# Reading side-chain replacements in a nanobody against adenosylhomocysteine nucleosidase

The target is adenosylhomocysteine nucleosidase from Anaerofustis.

Target sequence: MIGIIASMDEELYLIKKEMKDLKEEDIKGSRYFIGNIDDKKVVAVKCLTGKVAMACTAQKLIDNFAPDLLINCGVAGGLKTGIEVGDVVLSTKTVQSDMDVTQLGYEVGCVPDIDVTYFVQNKAFNEIAEDIKYDFDFGVYFGNILTADKFVSNNKDKEYLIKTFDGYCTDMETASLAQVCHINDISFAGIRGISDSADEGASTDFKENLRKASDNCAKLLIAVLKKM

Starting nanobody (VHH), numbered sequentially along the chain: QLQLVESGGGLVQPGGSLRLSCEASGFIVGQKNNGWYRQAPGKQRELVAFIASFGKPAYADSVKGRFTISRDNAKNTVYLQMNSLRPEDTAIYYCATEIFDSDIEDPDGLYWGKGTPVTVSS

Every structure and every change in binding described here comes from prediction, not measurement.

## Step 1: F54T

Does F54T, in the binder's CDR2, leave binding intact?

Result: No, it impairs predicted binding. The binder's F54 rests against target residues M8, V75, F151 and L210, a hydrophobic group that small, polar threonine probably cannot cover. The variant has no reliable pose, and the starting sequence remains the working design.

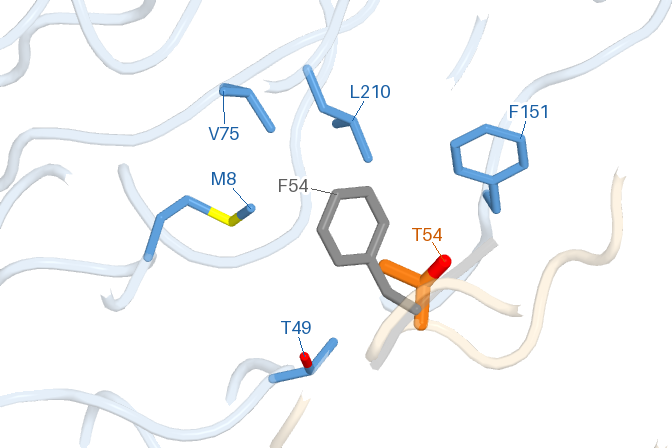
F54T laid onto the earlier pose, with the old side chain gray, the new one orange and target residues M8, T49, V75, F151 and L210 blue. Here and below, any dashes link polar atoms that lie close in one sampled model; the discussion ignores those that don't recur across predictions.

## Step 2: Q31E/F54D

Briefly, what does Q31E/F54D do to binding?

Result: It is predicted to impair it. In CDR1, Q31 touches the target's L48 and makes a backbone hydrogen bond to its K46. The variant cannot be placed confidently. Putting charged aspartate among the hydrophobic neighbours of binder position 54 is a plausible cost, though this step does not separate the replacements.

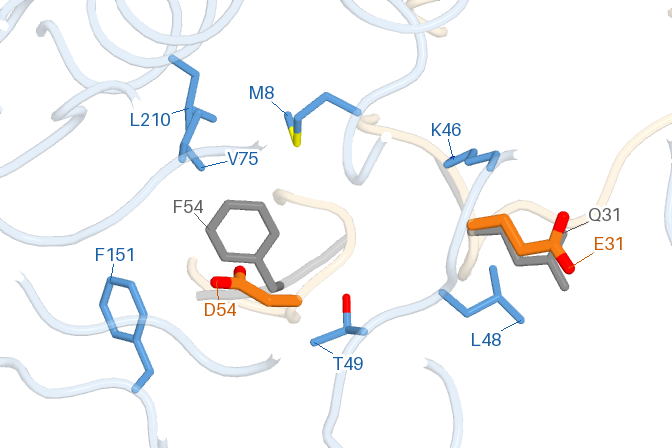
Q31E/F54D laid onto the earlier pose, near target residues including K46, L48, F151 and L210.

## Step 3: A58L/F100H

Does binding rise after A58L/F100H?

Result: No, predicted binding falls. A58 in CDR2 sits against the target's F206, while F100 in CDR3 lies along its helical residues D9, E10 and Y13. Leucine may crowd the first site, or histidine may cover the second less well, but there is no dependable pose to decide.

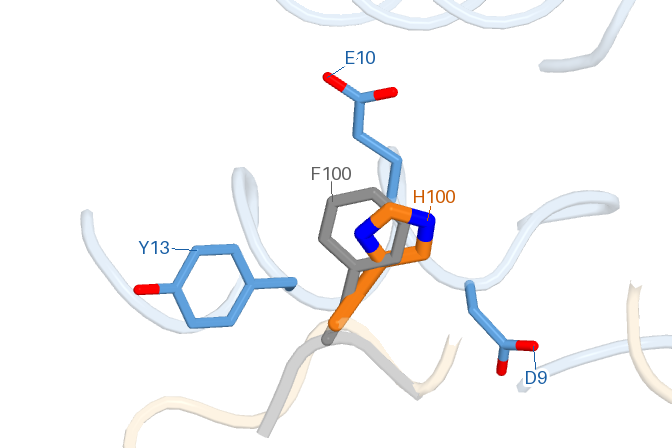
F100H laid onto the earlier pose, beside target residues D9, E10 and Y13.

## Step 4: Q31E/S102D

Does binding hold up under Q31E/S102D?

Result: Yes, and it is predicted to improve. The binder's E31 keeps the contacts glutamine made. In CDR3, S102 only grazes the target's Y13, whereas D102 hydrogen-bonds to it and forms a salt bridge with the target's K17. These bonds are a likely source of the gain, although neither replacement is tested alone.

Elsewhere, the binder's F54 trades target residues M8 and V75 for T49 and F206, and its K56 meets the target's F151. Both replacements enter the working design.

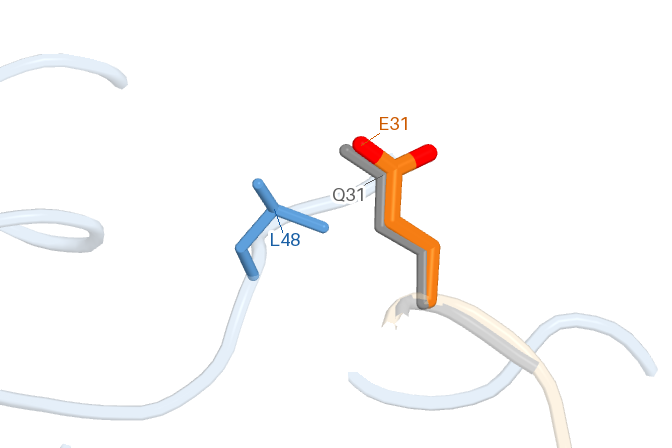
Q31E beside the target's L48.

## Step 5: F50P/D102F

In short, how does F50P/D102F affect binding?

Result: It severely impairs predicted binding. F50 in CDR2 lies against the target's F206, K207 and L210. Proline removes that ring and may distort the backbone, while phenylalanine at binder position 102 cannot make aspartate's polar bonds. No trustworthy pose emerges, and either loss could matter.

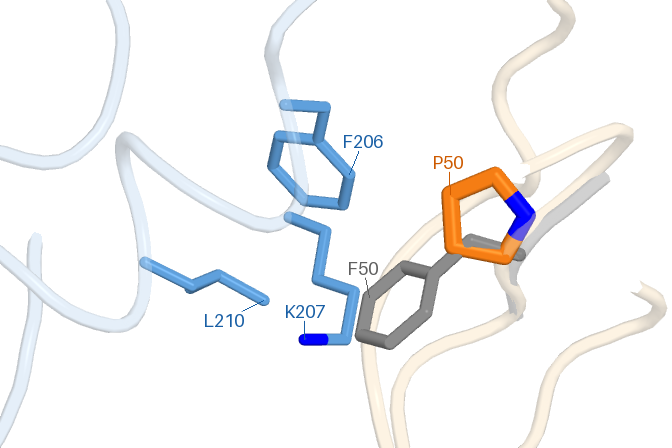
F50P laid onto the earlier pose, with target residues F206, K207 and L210.

## Step 6: F54S

Is binding stronger after F54S?

Result: No, it is predicted to be weaker. The binder's F54 nestles among target residues T49, F151, F206 and L210, but serine merely brushes the first two. This single replacement suggests that the site needs a side chain large enough to fill it.

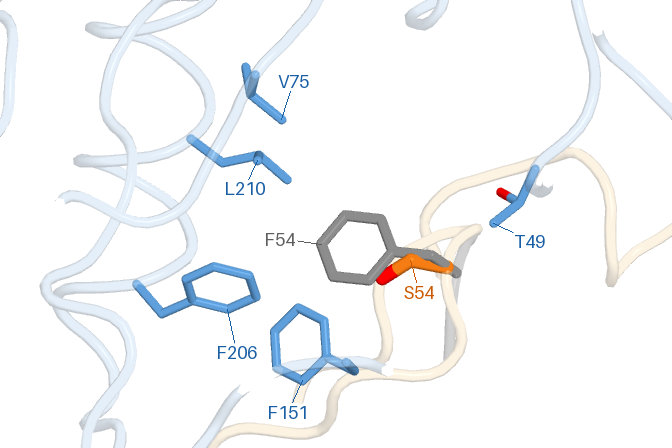
F54S among target residues T49, V75, F151, F206 and L210.

## Step 7: S53G

Does S53G, in CDR2, leave binding intact?

Result: No, modelled binding suffers. Serine lightly touches the target's T49, and glycine makes no lasting contact. The binder's K32 and D108 actually gain contacts, with the target's D9 and R211 respectively, so contacts explain the decline poorly. Glycine may make the loop too flexible.

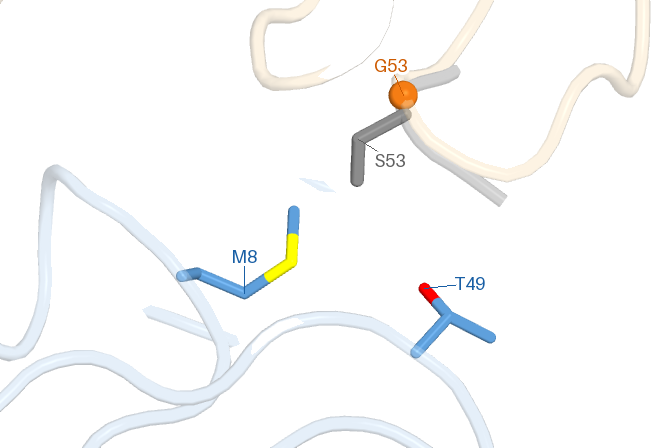
S53G near target residues M8 and T49.

## Step 8: K32H/F54L

Briefly, what does K32H/F54L mean for binding?

Result: It impairs computed binding. In CDR1, the salt bridge from K32 to the target's D9 gives way to a hydrogen bond from histidine. The binder's L54 keeps only the target's F151 as a partner, and its D102 loses the hydrogen bond to the target's Y13. Hydrophobicity alone may not substitute for a ring, though either replacement could be responsible.

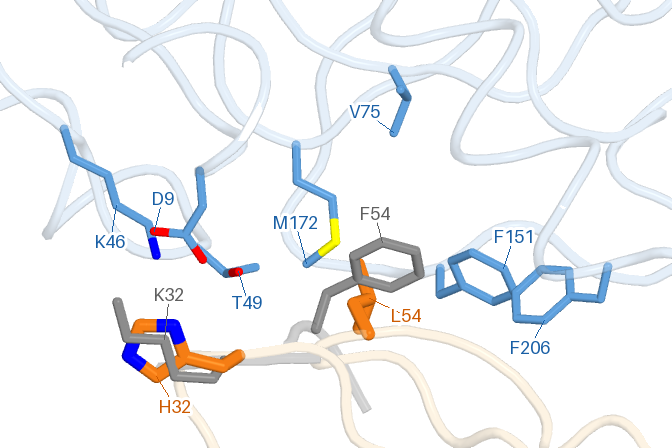
K32H/F54L with target residues including D9, K46, T49, F151 and F206.

## Step 9: P57A

Does binding rise after P57A, in CDR2?

Result: Yes, predicted binding rises. Neither proline nor alanine holds a stable contact with the target, so contacts do not explain the gain. Releasing proline's backbone constraint may help neighbouring binder residues settle. P57A joins the working design.

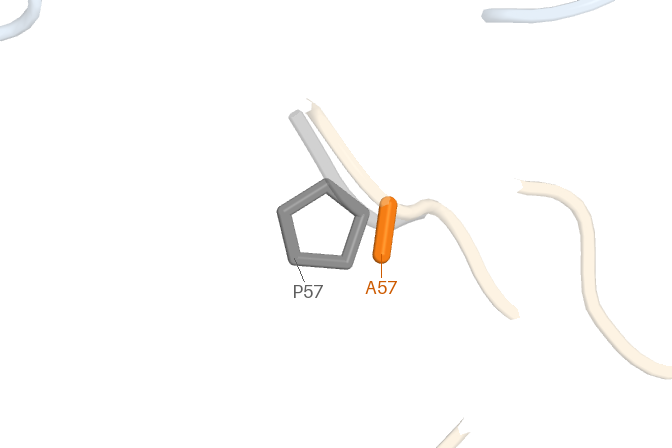
P57A, with no target residue close enough to be drawn.

## Step 10: K56Y/E98W

Is binding preserved with K56Y/E98W?

Result: No, it is predicted to weaken. In CDR2, Y56 retains lysine's contacts with the target's F151 and F206, and both Y56 and A58 now reach the target's A202. In CDR3, W98 leans on the target's K207 where E98 made a salt bridge, and F100 loses touch with the target's R211. The added packing apparently does not repay the losses.

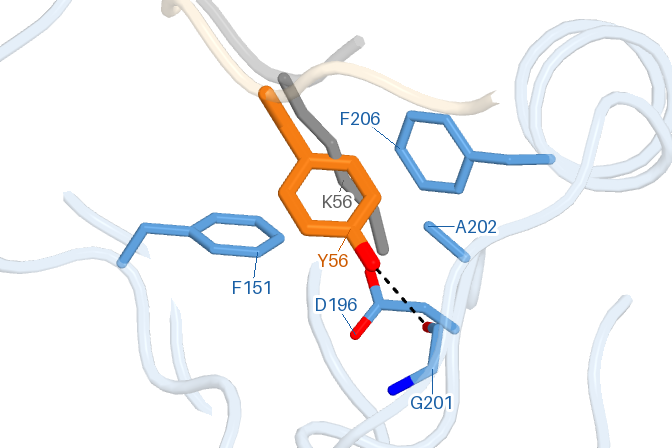
K56Y near target residues F151, D196, G201, A202 and F206.

## Step 11: K32A

In short, what effect does K32A have on binding?

Result: Essentially none is predicted. Alanine gives up the salt bridge to the target's D9, and the binder's D108 loses its bridge to the target's R211. However, alanine also removes a positive charge close to the target's K46, which may offset those losses. The working design keeps K32.

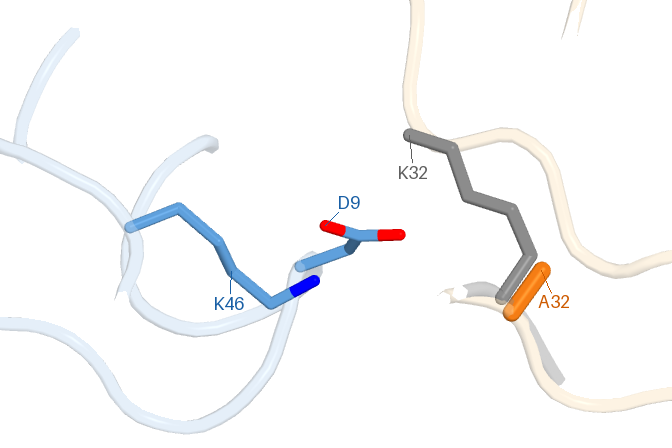
K32A beside target residues D9 and K46.

## Step 12: E31F

Does binding increase with E31F?

Result: No, modelled binding falls. Phenylalanine keeps both the backbone hydrogen bond to the target's K46 and the contact with its L48, so these do not account for the drop. A negative side chain may simply suit the neighbourhood of that lysine better.

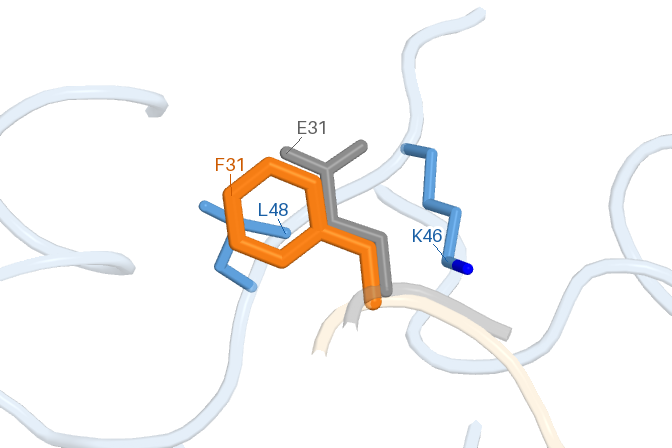
E31F beside target residues K46 and L48.

## Step 13: F54Y/E98N

Does F54Y/E98N leave binding intact?

Result: No, predicted binding is greatly impaired. Tyrosine adds a hydroxyl to the binder's ring at 54, and neutral asparagine cannot keep the salt bridge from E98 to the target's K207. The variant has no reliable pose, and this step cannot apportion the loss.

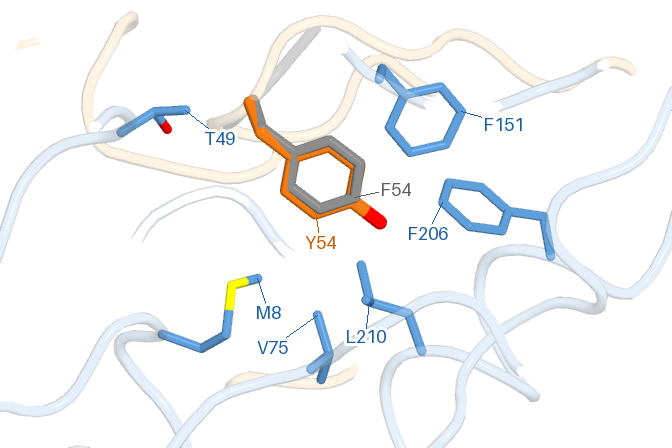
F54Y laid onto the earlier pose, among target residues including T49, F151, F206 and L210.

## Step 14: F54Y/F100W

Briefly, what does F54Y/F100W do to binding?

Result: It improves predicted binding. The binder's Y54 holds target residues T49, F151 and F206 but releases L210. Its W100 meets the target's D9, E10, Y13 and R211, as phenylalanine did, perhaps covering them more fully.

Tyrosine also appears in step 13, so the contrast points to the accompanying replacements. Yet the binder's E98 loses its salt bridge to the target's K207 here, so that bridge is apparently dispensable in this setting. The working design takes both replacements.

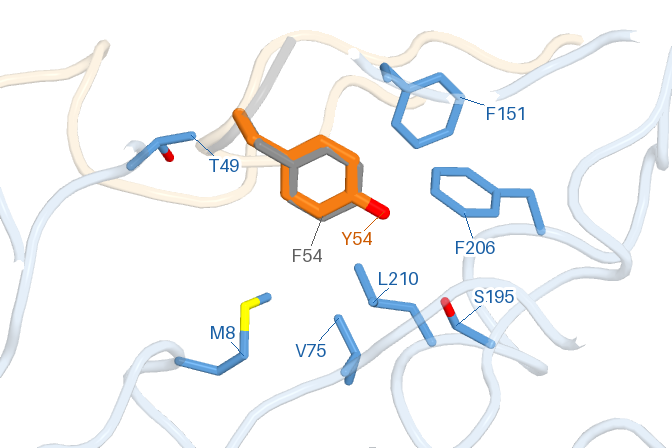
F54Y among target residues including T49, F151, S195, F206 and L210.

## Step 15: E31K/D101I

Does binding rise after E31K/D101I?

Result: No, it is predicted to fall sharply. Lysine brings positive charge near the target's K46, which may repel it. In CDR3, D101 only skims the target's Y13, but isoleucine could alter the loop. Without a confident placement, both explanations remain tentative.

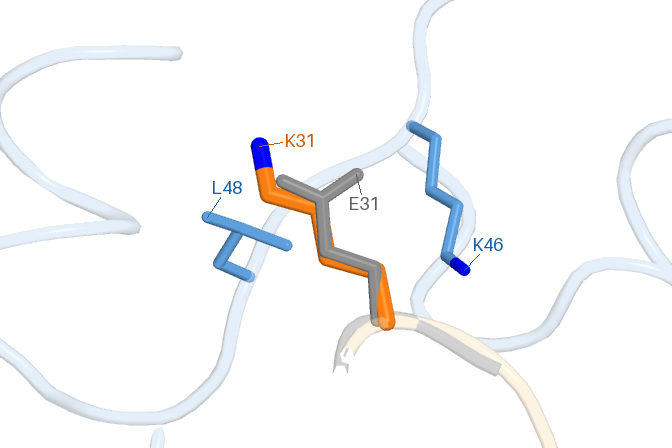
E31K laid onto the earlier pose, beside target residues K46 and L48.

## Step 16: E31Y/D102M

Does binding hold up under E31Y/D102M?

Result: No, computed binding weakens. The binder's Y31 keeps glutamate's contacts. Its M102 rests on the target's Y13 and K17 without aspartate's hydrogen bond or salt bridge, and framework residue D61 loses contact with the target's T204. Losing either negative charge could contribute.

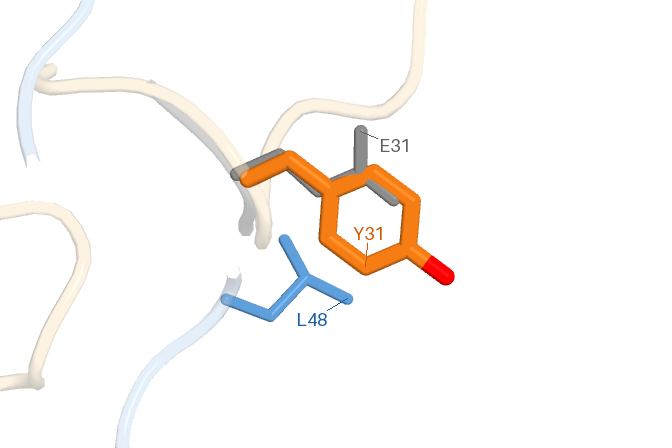
E31Y beside the target's L48.

## What this target wants from a binder

The best design overall is the working design from step 14, carrying Q31E/F54Y/P57A/F100W/S102D. Its predicted binding is far better than that of the starting sequence, and its interface is modelled with moderate confidence.

Final sequence: QLQLVESGGGLVQPGGSLRLSCEASGFIVGEKNNGWYRQAPGKQRELVAFIASYGKAAYADSVKGRFTISRDNAKNTVYLQMNSLRPEDTAIYYCATEIWDDDIEDPDGLYWGKGTPVTVSS

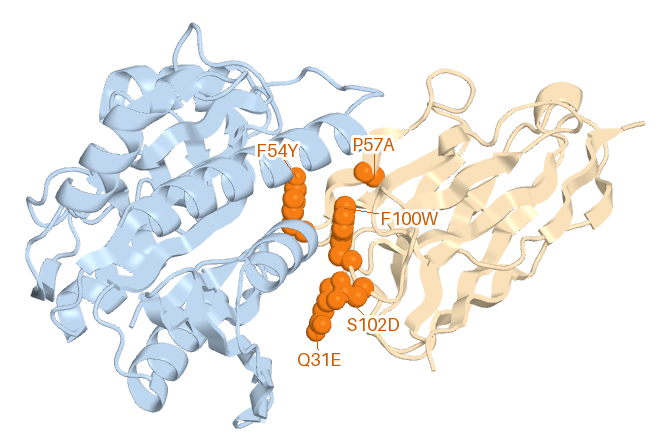
The whole final complex, with the target pale blue, the binder pale orange and side chains that differ from the start as orange spheres.

The predictions favor an interface carried by aromatic side chains at binder positions 50, 54 and 100. F50 and Y54 cover the target's surface around F151 and F206, supported by the binder's A52, K56 and A58, while framework residues L47 and D61 touch the target's K207 and T204. The binder's W100 spans target residues D9, E10, Y13 and R211.

Around those rings, the predictions favor acidic binder residues near target lysines: E31 by K46 and D102 by K17. The binder's D108 also pairs with the target's R211, though it is never varied. Within CDR2, alanine is preferred to proline at 57 and serine to glycine at 53, while position 32 in CDR1 tolerates alanine.

The predictions argue against small polar residues at binder position 54 and phenylalanine at 31. Evidence from paired replacements, which is less certain, also discourages lysine or tyrosine at 31, proline at 50, leucine at 54, and removing the acid at 98 or 102.